# Tuning a nanobody against a pyrroloquinoline quinone biosynthesis protein

The target is a bacterial pyrroloquinoline quinone biosynthesis protein.

Target sequence: MKRNSDFMLRDIAGEVVLVPTGQATQQFNGLITLNEVAAFIWKNLDEAGTREQLVKMILDEFEVDQKTAEADVDGFINALKEHDMIVE

Starting nanobody, numbered sequentially along its chain: EVQLAESGGGLVEPGGSLRLSCAASGRIFKIKEMGWGRQAPGKQRELVATIKKNKSIEYVDSVKGRFTISRDNAKNTVYLQMNSLKPEDTAVYYCNAMIVLSPNIKFESWGQGTQVTVSS

In silico complex, binder last:
């Protein structure tokens, strides 16, 4: 899986946002704000490529247990899929 | 998805009043707060008023005491009562909503806008 290229990442005043472009503007007419964990997943999504690698990266970066890391990754990925923000 | 539909704009004389409405439909349970922004010709869009689900309210200073935001949670509708209108209030008024896509992702949605013109 990888990021939909119609969403451009920007750091604005310490907040990480996605700016919709191209066809994404048909669904989103404003900015999408990511918290710290979501921003980390998004930035590493193409390199990781898999759920399992993302979970591993979360465990290495954050002070969380396996179950929490899996829940965060799964919840975030499911939201991205629901809104066409990733390409399988 | 959440859809926002504005109504109530129009032409009014200075000192007059208008009441804007915005109905939300779709995935309304994801809405954290609603509000109004406006964009005058040649200017950037600015937030005017916001109201949270718990009815906590904020206004921009230029409209305090003249504009009143209210929310009917049963109808998923936000209202903007605009009194003592001035020519400088002329703008396209946009309904907005802050939508939670997940605990980690928020999205700000905007309506199509309704024109308010205050003409002397």
């Amino acid at each position: 899986m990888k990021r939909n290229s119609d969403f451009m990442l920007r750091d604005i005043a310490g907040e990480v946002v996605l700016v919709p472009t191209g066809q994404a503007t048909q669904q989103f007419n404003g900015l999408i704000t990511l918290n710290e964990v979501a921003a980390f997943i998004w930035k590493n999504l193409d390199e990781a490529g898999t759920r399992e690698q993302l979970v591993k990266m979360i465990l290495d970066e954050f002070e969380v247990d396996q179950k929490t890391a899996e829940a965060d990754v799964d919840g975030f990925i499911n939201a991205l899929k629901e809104h066409d923000m990733i390409v399988e | 998805e959440v859809q926002l539909a504005e109504s109530g704009g129009g032409l009014v004389e200075p000192g007059g009043s208008l009441r804007l409405s915005c109905a939300a439909s779709g995935r309304i349970f994801k809405i954290k707060e609603m509000g109004w922004g406006r964009q005058a010709p040649g200017k950037q869009r600015e937030l005017v008023a916001t109201i949270k689900k718990n009815k906590s309210i904020e206004y921009v200073d230029s409209v305090k005491g003249r504009f009143t935001i209210s929310r009917d949670n049963a109808k998923n509708t936000v209202y903007l009562q605009m009194n003592s209108l001035k020519p400088e209030d002329t703008a396209v008024y946009y309904c907005n909503a802050m939508i939670v896509l997940s605990p980690n992702i928020k999205f700000e949605s905007w309506g199509q806008g309704t024109q308010v013109t205050v003409s002397s």

All structures and binding effects here come from computed models of the complex, not from measurements.

## Round 1

What happens if the binder takes S to A at position 102 and K to I at position 106, both in CDR3?

Result: The predicted effect is neutral, and the starting design remains the parent, the design on which replacements are made. Binder position 102 grazes target A79 either way. Position 106 keeps its backbone hydrogen bond to target T33, which needs no particular side chain.

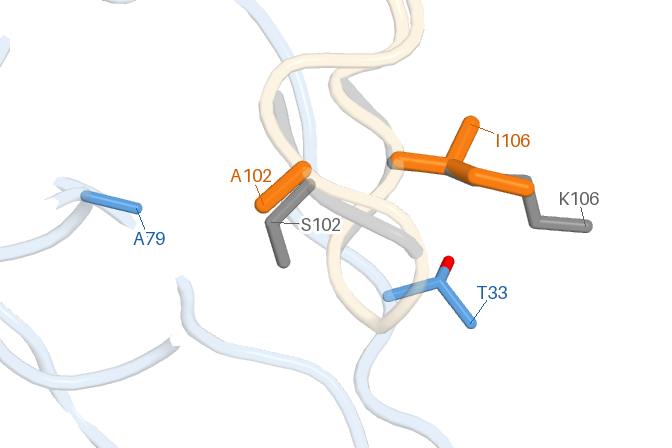
K to I at position 106 and S to A at position 102 beside target T33 and A79, with old side chains gray, new ones orange and target residues blue. Dashes in these pictures mark polar contacts in a single prediction; the text goes by what most predictions agree on, which may be fewer bonds.

## Round 2

How does the binder respond to S to W at position 102 with P to M at position 103?

Result: The pair is predicted to diminish binding. The parent's S102 and P103 only brush target A79 and N35, respectively. The variant cannot be placed reliably, so contacts do not explain the loss.

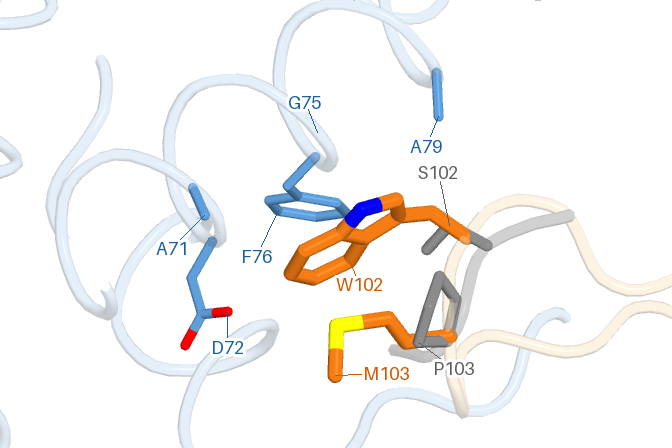
S to W at position 102 and P to M at position 103, with target D72, F76 and A79.

## Round 3

What about R to N at position 27 in CDR1, S to Y at position 102 and F to L at position 107?

Result: The calculation disfavors this combination. In the parent, F107 rests against target F28 and G30, while the other two residues hardly reach the target. Losing that aromatic ring may matter, but the new binding geometry is uncertain and the replacements cannot be separated.

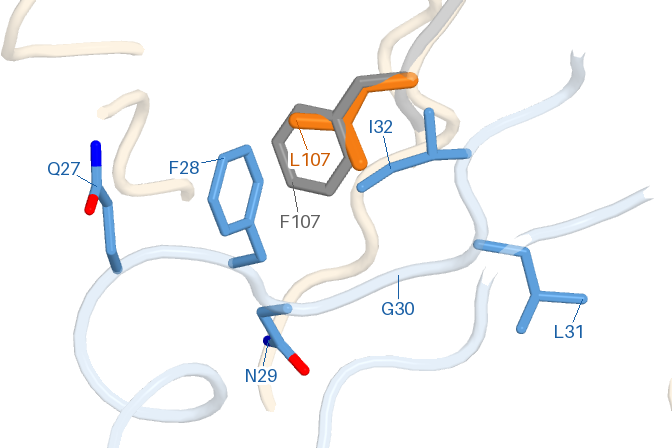
F to L at position 107, with target F28, G30 and I32.

## Round 4

Does P to L at position 103, paired with I to Q at position 105, help or hurt?

Result: The predicted effect is strongly negative. Binder I105 normally sits against target L34 and F76, a hydrophobic patch that polar glutamine probably suits poorly. No dependable arrangement emerges, and losing the proline could also contribute.

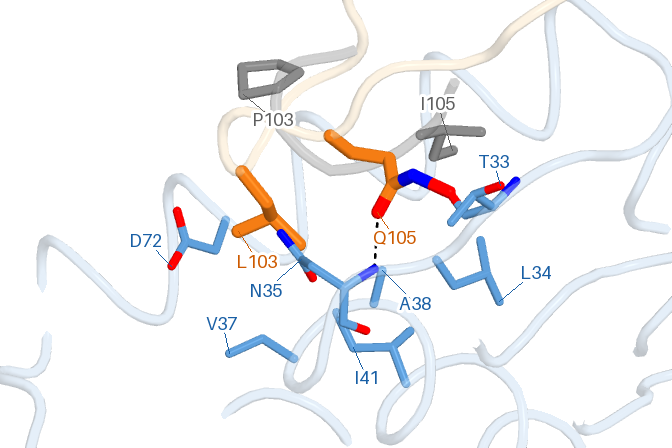
I to Q at position 105 and P to L at position 103, with target L34, N35 and A38.

## Round 5

What does N to L at position 104 do alone?

Result: It is predicted to destabilize the complex. Binder N104 lies against target N35 and hydrogen-bonds to it through both backbone and side chain. Leucine cannot make the side-chain bond and may offer nothing in return, although its placement is unresolved.

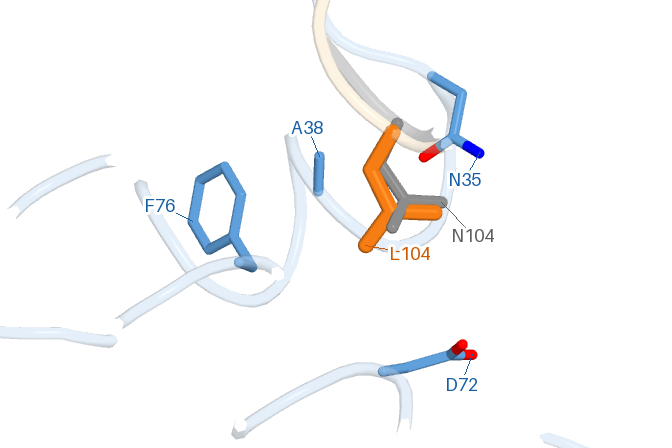
N to L at position 104, with target N35, A38, D72 and F76.

## Round 6

What follows from enlarging an aromatic ring, with F to W at position 107?

Result: This replacement is predicted to boost binding, and the variant becomes the parent. Binder W107 keeps the contacts with target F28 and G30 and also reaches I32. The broader ring probably covers more nonpolar surface.

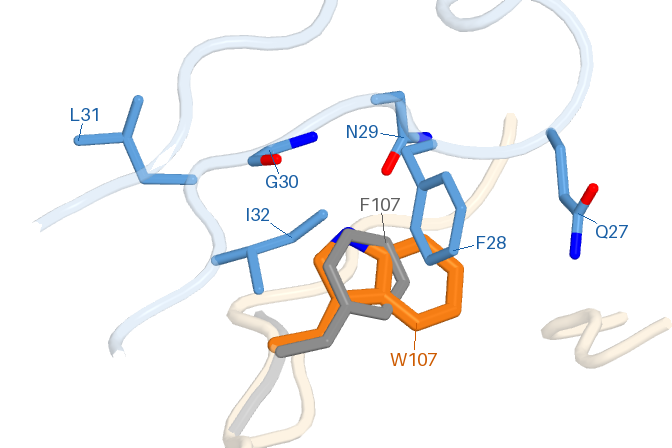
F to W at position 107, with target F28, G30 and I32.

## Round 7

How does an aromatic ring fare nearby, with I to Y at position 105?

Result: The variant is expected to be a much weaker binder. It finds no convincing fit, whereas the parent's I105 nestles against target L34 and F76. Tyrosine may be too long, flat or polar for that patch.

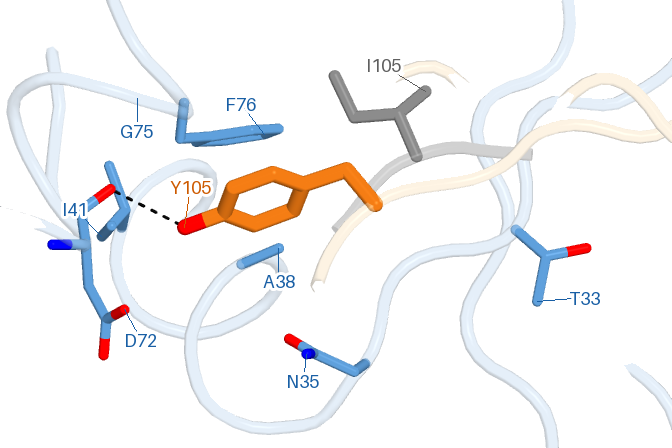
I to Y at position 105, with target A38, D72 and F76.

## Round 8

What if a side chain loses one carbon, with L to V at position 101?

Result: The calculation strongly disfavors it. Binder L101 presses against target F28 and H83, but valine only skims A79 and H83. Binder W107 also trades target G30 for H83, while binder E108 picks up G30. Valine seems too short to fill leucine's place.

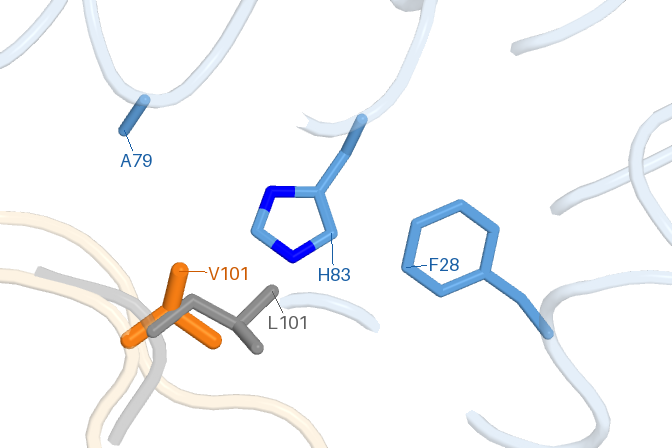
L to V at position 101, with target F28, A79 and H83.

## Round 9

What comes of N to L at position 104, K to Q at position 106 and E to V at position 108?

Result: Together they are predicted to diminish binding sharply. In the parent, these positions pair backbone to backbone with target N35, T33 and L31, like neighboring strands in a sheet. Such bonds could survive new side chains, yet the variant has no trustworthy placement. Leucine at 104, already disfavored alone, is one suspect.

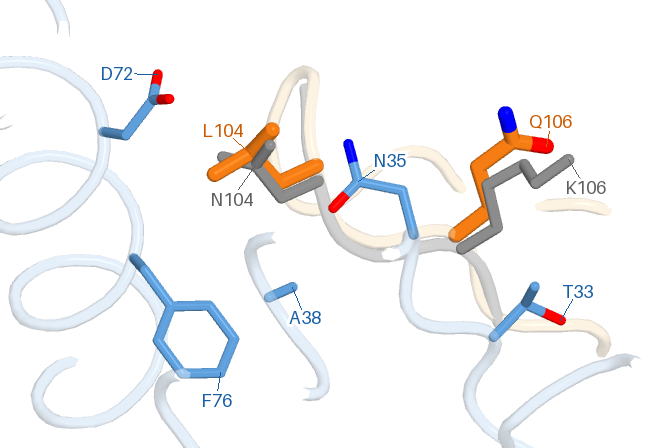
N to L at position 104 and K to Q at position 106, with target T33, N35 and F76.

## Round 10

How do K to R at position 106, W to R at position 107 and E to S at position 108 play out?

Result: Their predicted effect is strongly negative. The model leaves the binding mode unsettled. A plausible cause is that charged arginine displaces the ring covering target F28, G30 and I32, though the flanking replacements may share responsibility.

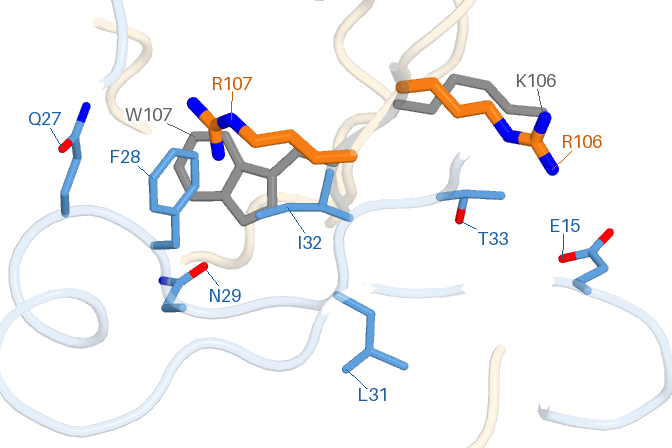
W to R at position 107 and K to R at position 106, with target E15, F28, I32 and T33.

## Round 11

What happens with two smaller residues, S to A at position 102 and N to G at position 104?

Result: The pair is predicted to stabilize the complex, and both join W107 in the parent. Binder A102 lightly touches target G75 and A79, while G104 keeps only the backbone bond to target N35. These contacts do not readily explain the gain. Glycine's flexibility might ease backbone pairing, but it is not tested alone.

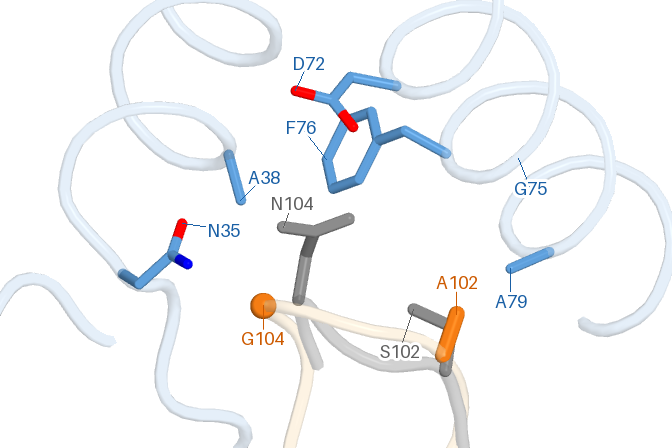
N to G at position 104 and S to A at position 102, with target N35, G75 and A79.

## Round 12

What does reversing a charge do, with K to E at position 106?

Result: Predicted binding is essentially unchanged, and the parent keeps K106. Glutamate loses the packing that lysine now makes against target T33 but preserves the backbone bond. As in round 1, the main chain appears to matter most here.

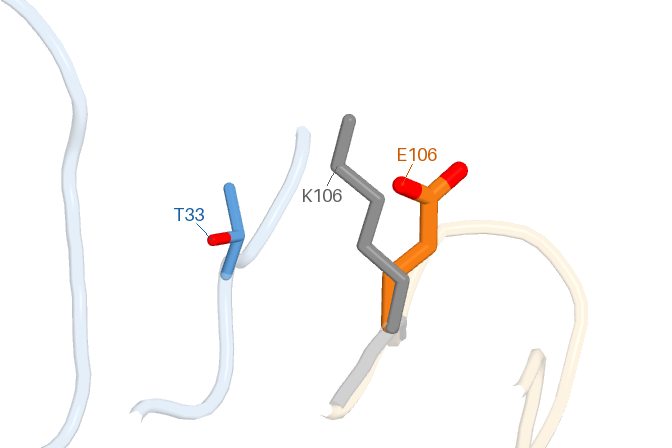
K to E at position 106, with target T33.

## Round 13

Where do G to N at position 104, K to N at position 106 and W to T at position 107 lead?

Result: This design is expected to bind much more weakly. Binder N104 regains its side-chain contacts with target N35, and N106 holds target T33 by the backbone alone. Binder T107 still meets target F28 and I32 and adds a hydrogen bond to the L31 backbone, but loses G30. The extra polar bonds may not compensate for the missing ring, though no replacement is isolated.

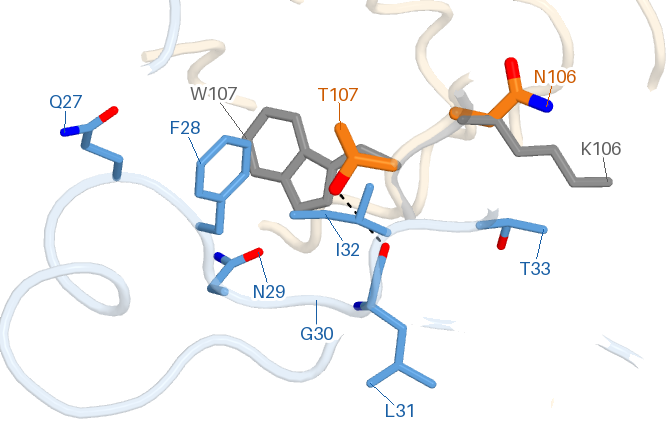
W to T at position 107 and K to N at position 106, with target F28, L31, I32 and T33.

## Round 14

How does a longer, charged side chain fare, with L to R at position 101?

Result: It is predicted to destabilize the complex greatly. The variant cannot be positioned with confidence. Leucine's spot against target F28 and H83 probably calls for a nonpolar group, and burying a charge there would be costly.

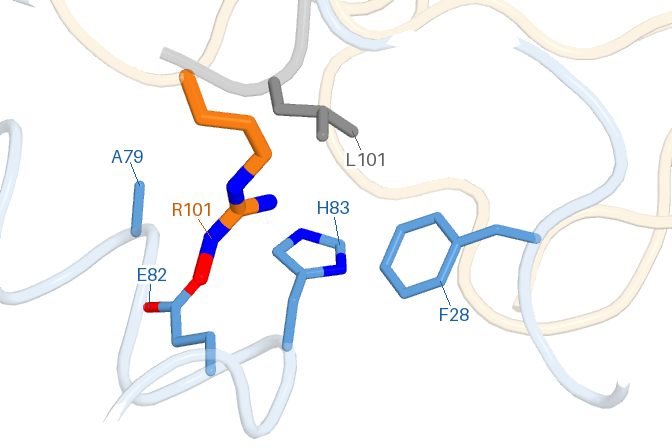
L to R at position 101, with target F28, E82 and H83.

## Round 15

In CDR1, what is the effect of R to W at position 27?

Result: The predicted effect is negative. In the current parent, R27 lies against target E82 and forms a salt bridge with it. Tryptophan contacts target H83 instead, which apparently does not repay the lost charge pair.

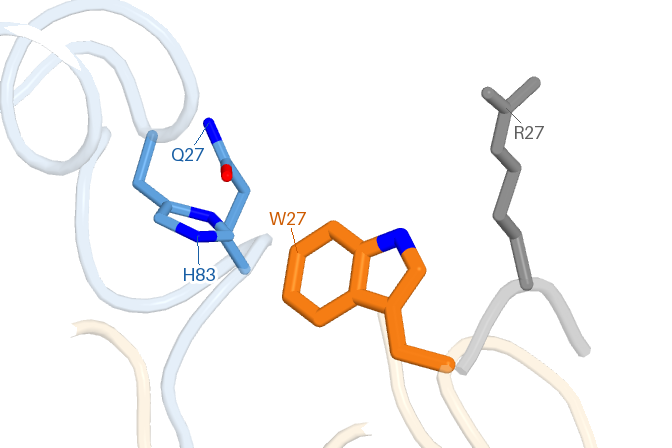
R to W at position 27, with the old binder laid onto the new pose, beside target Q27 and H83.

## Round 16

What about A to S at position 102, G to W at position 104 and E to D at position 108?

Result: The calculation favors this set, and all three enter the parent. Binder W104 keeps the backbone bond to target N35, lies against the helical residues A38, D72, G75 and F76, and hydrogen-bonds to D72. Binder S102 just grazes target A79, and D108 retains the backbone bond to target L31.

Elsewhere, binder P103 gains a backbone hydrogen bond to target N35 and I105 reaches target A79, while W107 loses target I32. The new tryptophan, offering both a broad face and a hydrogen-bond donor, is the likeliest contributor, but its effect is not isolated.

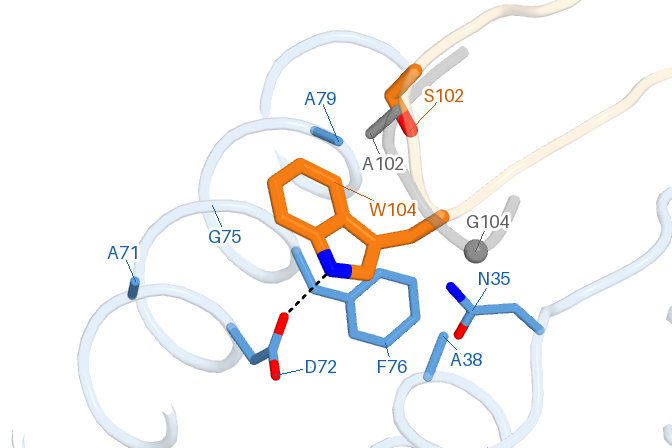
G to W at position 104 and A to S at position 102, with target N35, A38, D72, F76 and A79.

## Round 17

What results from R to K at position 27, F to N at position 29 and I to F at position 105?

Result: A far weaker binder is expected. In the parent, R27 pairs with target E82, F29 leans on target H83, and I105 meets target L34, F76 and A79. Any of these contacts could suffer, and the model is too uncertain to say which.

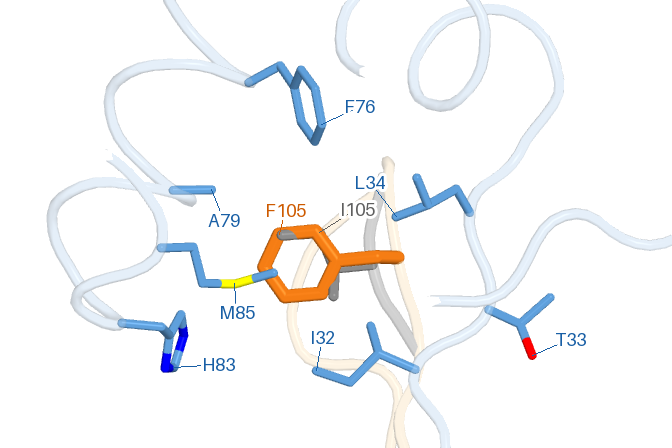
I to F at position 105, with target L34, F76 and A79.

## Round 18

How does the loop take I to P at position 105 with D to S at position 108?

Result: The pair is predicted to diminish binding severely. No reliable complex emerges. Serine could in principle keep the backbone bond to target L31, so suspicion falls on proline, which removes isoleucine's hydrophobic reach and may bend the paired strand.

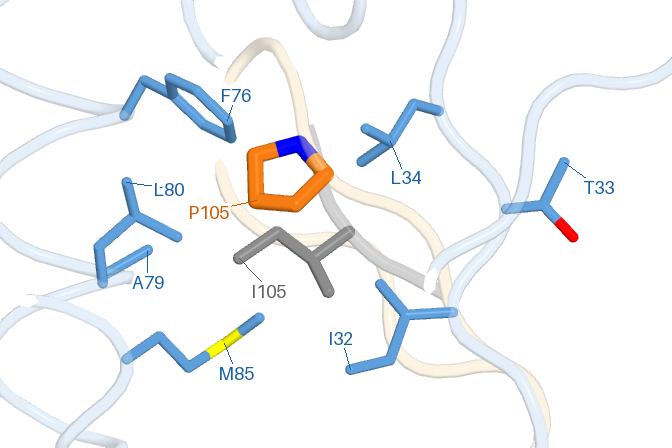
I to P at position 105, with target L34, F76 and A79.

## Round 19

What happens with L to H at position 101, S to N at position 102 and I to W at position 105?

Result: The combination is heavily disfavored by the calculation. Binder W105 adds target I32, L80, H83 and M85 to isoleucine's contacts, while N102 still only brushes target A79. However, binder H101 makes no lasting contact, R27 loses its salt bridge to target E82, W104 its bond to target D72, and W107 its contact with target G30. One residue's wider reach may come at its neighbors' expense.

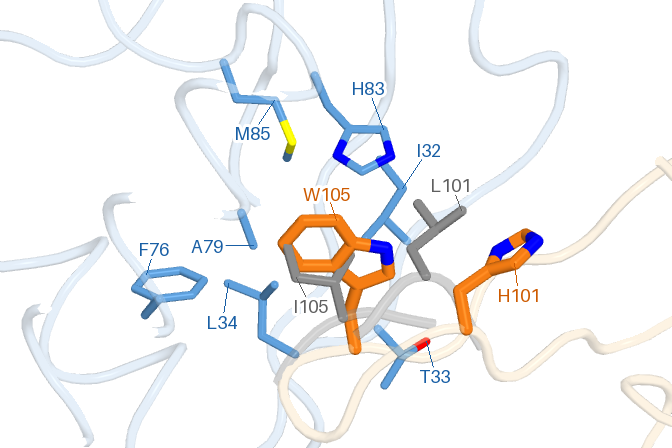
I to W at position 105 and L to H at position 101, with target I32, L34, F76, H83 and M85.

## What this target wants from a binder

The best design comes from round 16. Relative to the start, it carries N to W at position 104, F to W at position 107 and E to D at position 108. It is predicted to bind far better, with moderate confidence in the modelled interface.

Final sequence: EVQLAESGGGLVEPGGSLRLSCAASGRIFKIKEMGWGRQAPGKQRELVATIKKNKSIEYVDSVKGRFTISRDNAKNTVYLQMNSLKPEDTAVYYCNAMIVLSPWIKWDSWGQGTQVTVSS

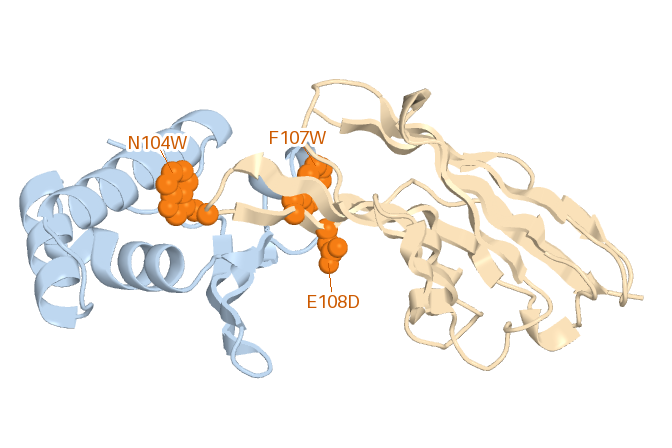
The whole final complex, with the target pale blue, the binder pale orange and side chains that differ from the start as orange spheres.

The predictions favor a CDR3 that runs alongside the target's strand, with binder positions 104, 106 and 108 bonding backbone to backbone with target N35, T33 and L31. Binder P103 and framework W110 add hydrogen bonds to target N35 and N29. Position 106 tolerates varied side chains.

Around that pairing, the favored binder has leucine at 101 against target F28 and H83, isoleucine at 105 against target L34, F76 and A79, and tryptophan at 107 over target F28 and G30. Tryptophan at 104 reaches the target's helices, although glycine there also features in a favored design. In CDR1, R27 pairs with target E82 and F29 rests on target H83.

The predictions argue against valine or arginine at binder position 101, leucine at 104 and tryptophan at 27. Designs with a bulky ring at 102 or no ring at 107 also fare poorly, though always with other replacements present. Every design that gives up I105 is strongly disfavored, with only tyrosine tested alone, so a compact, branched hydrophobic side chain is the best-supported choice there.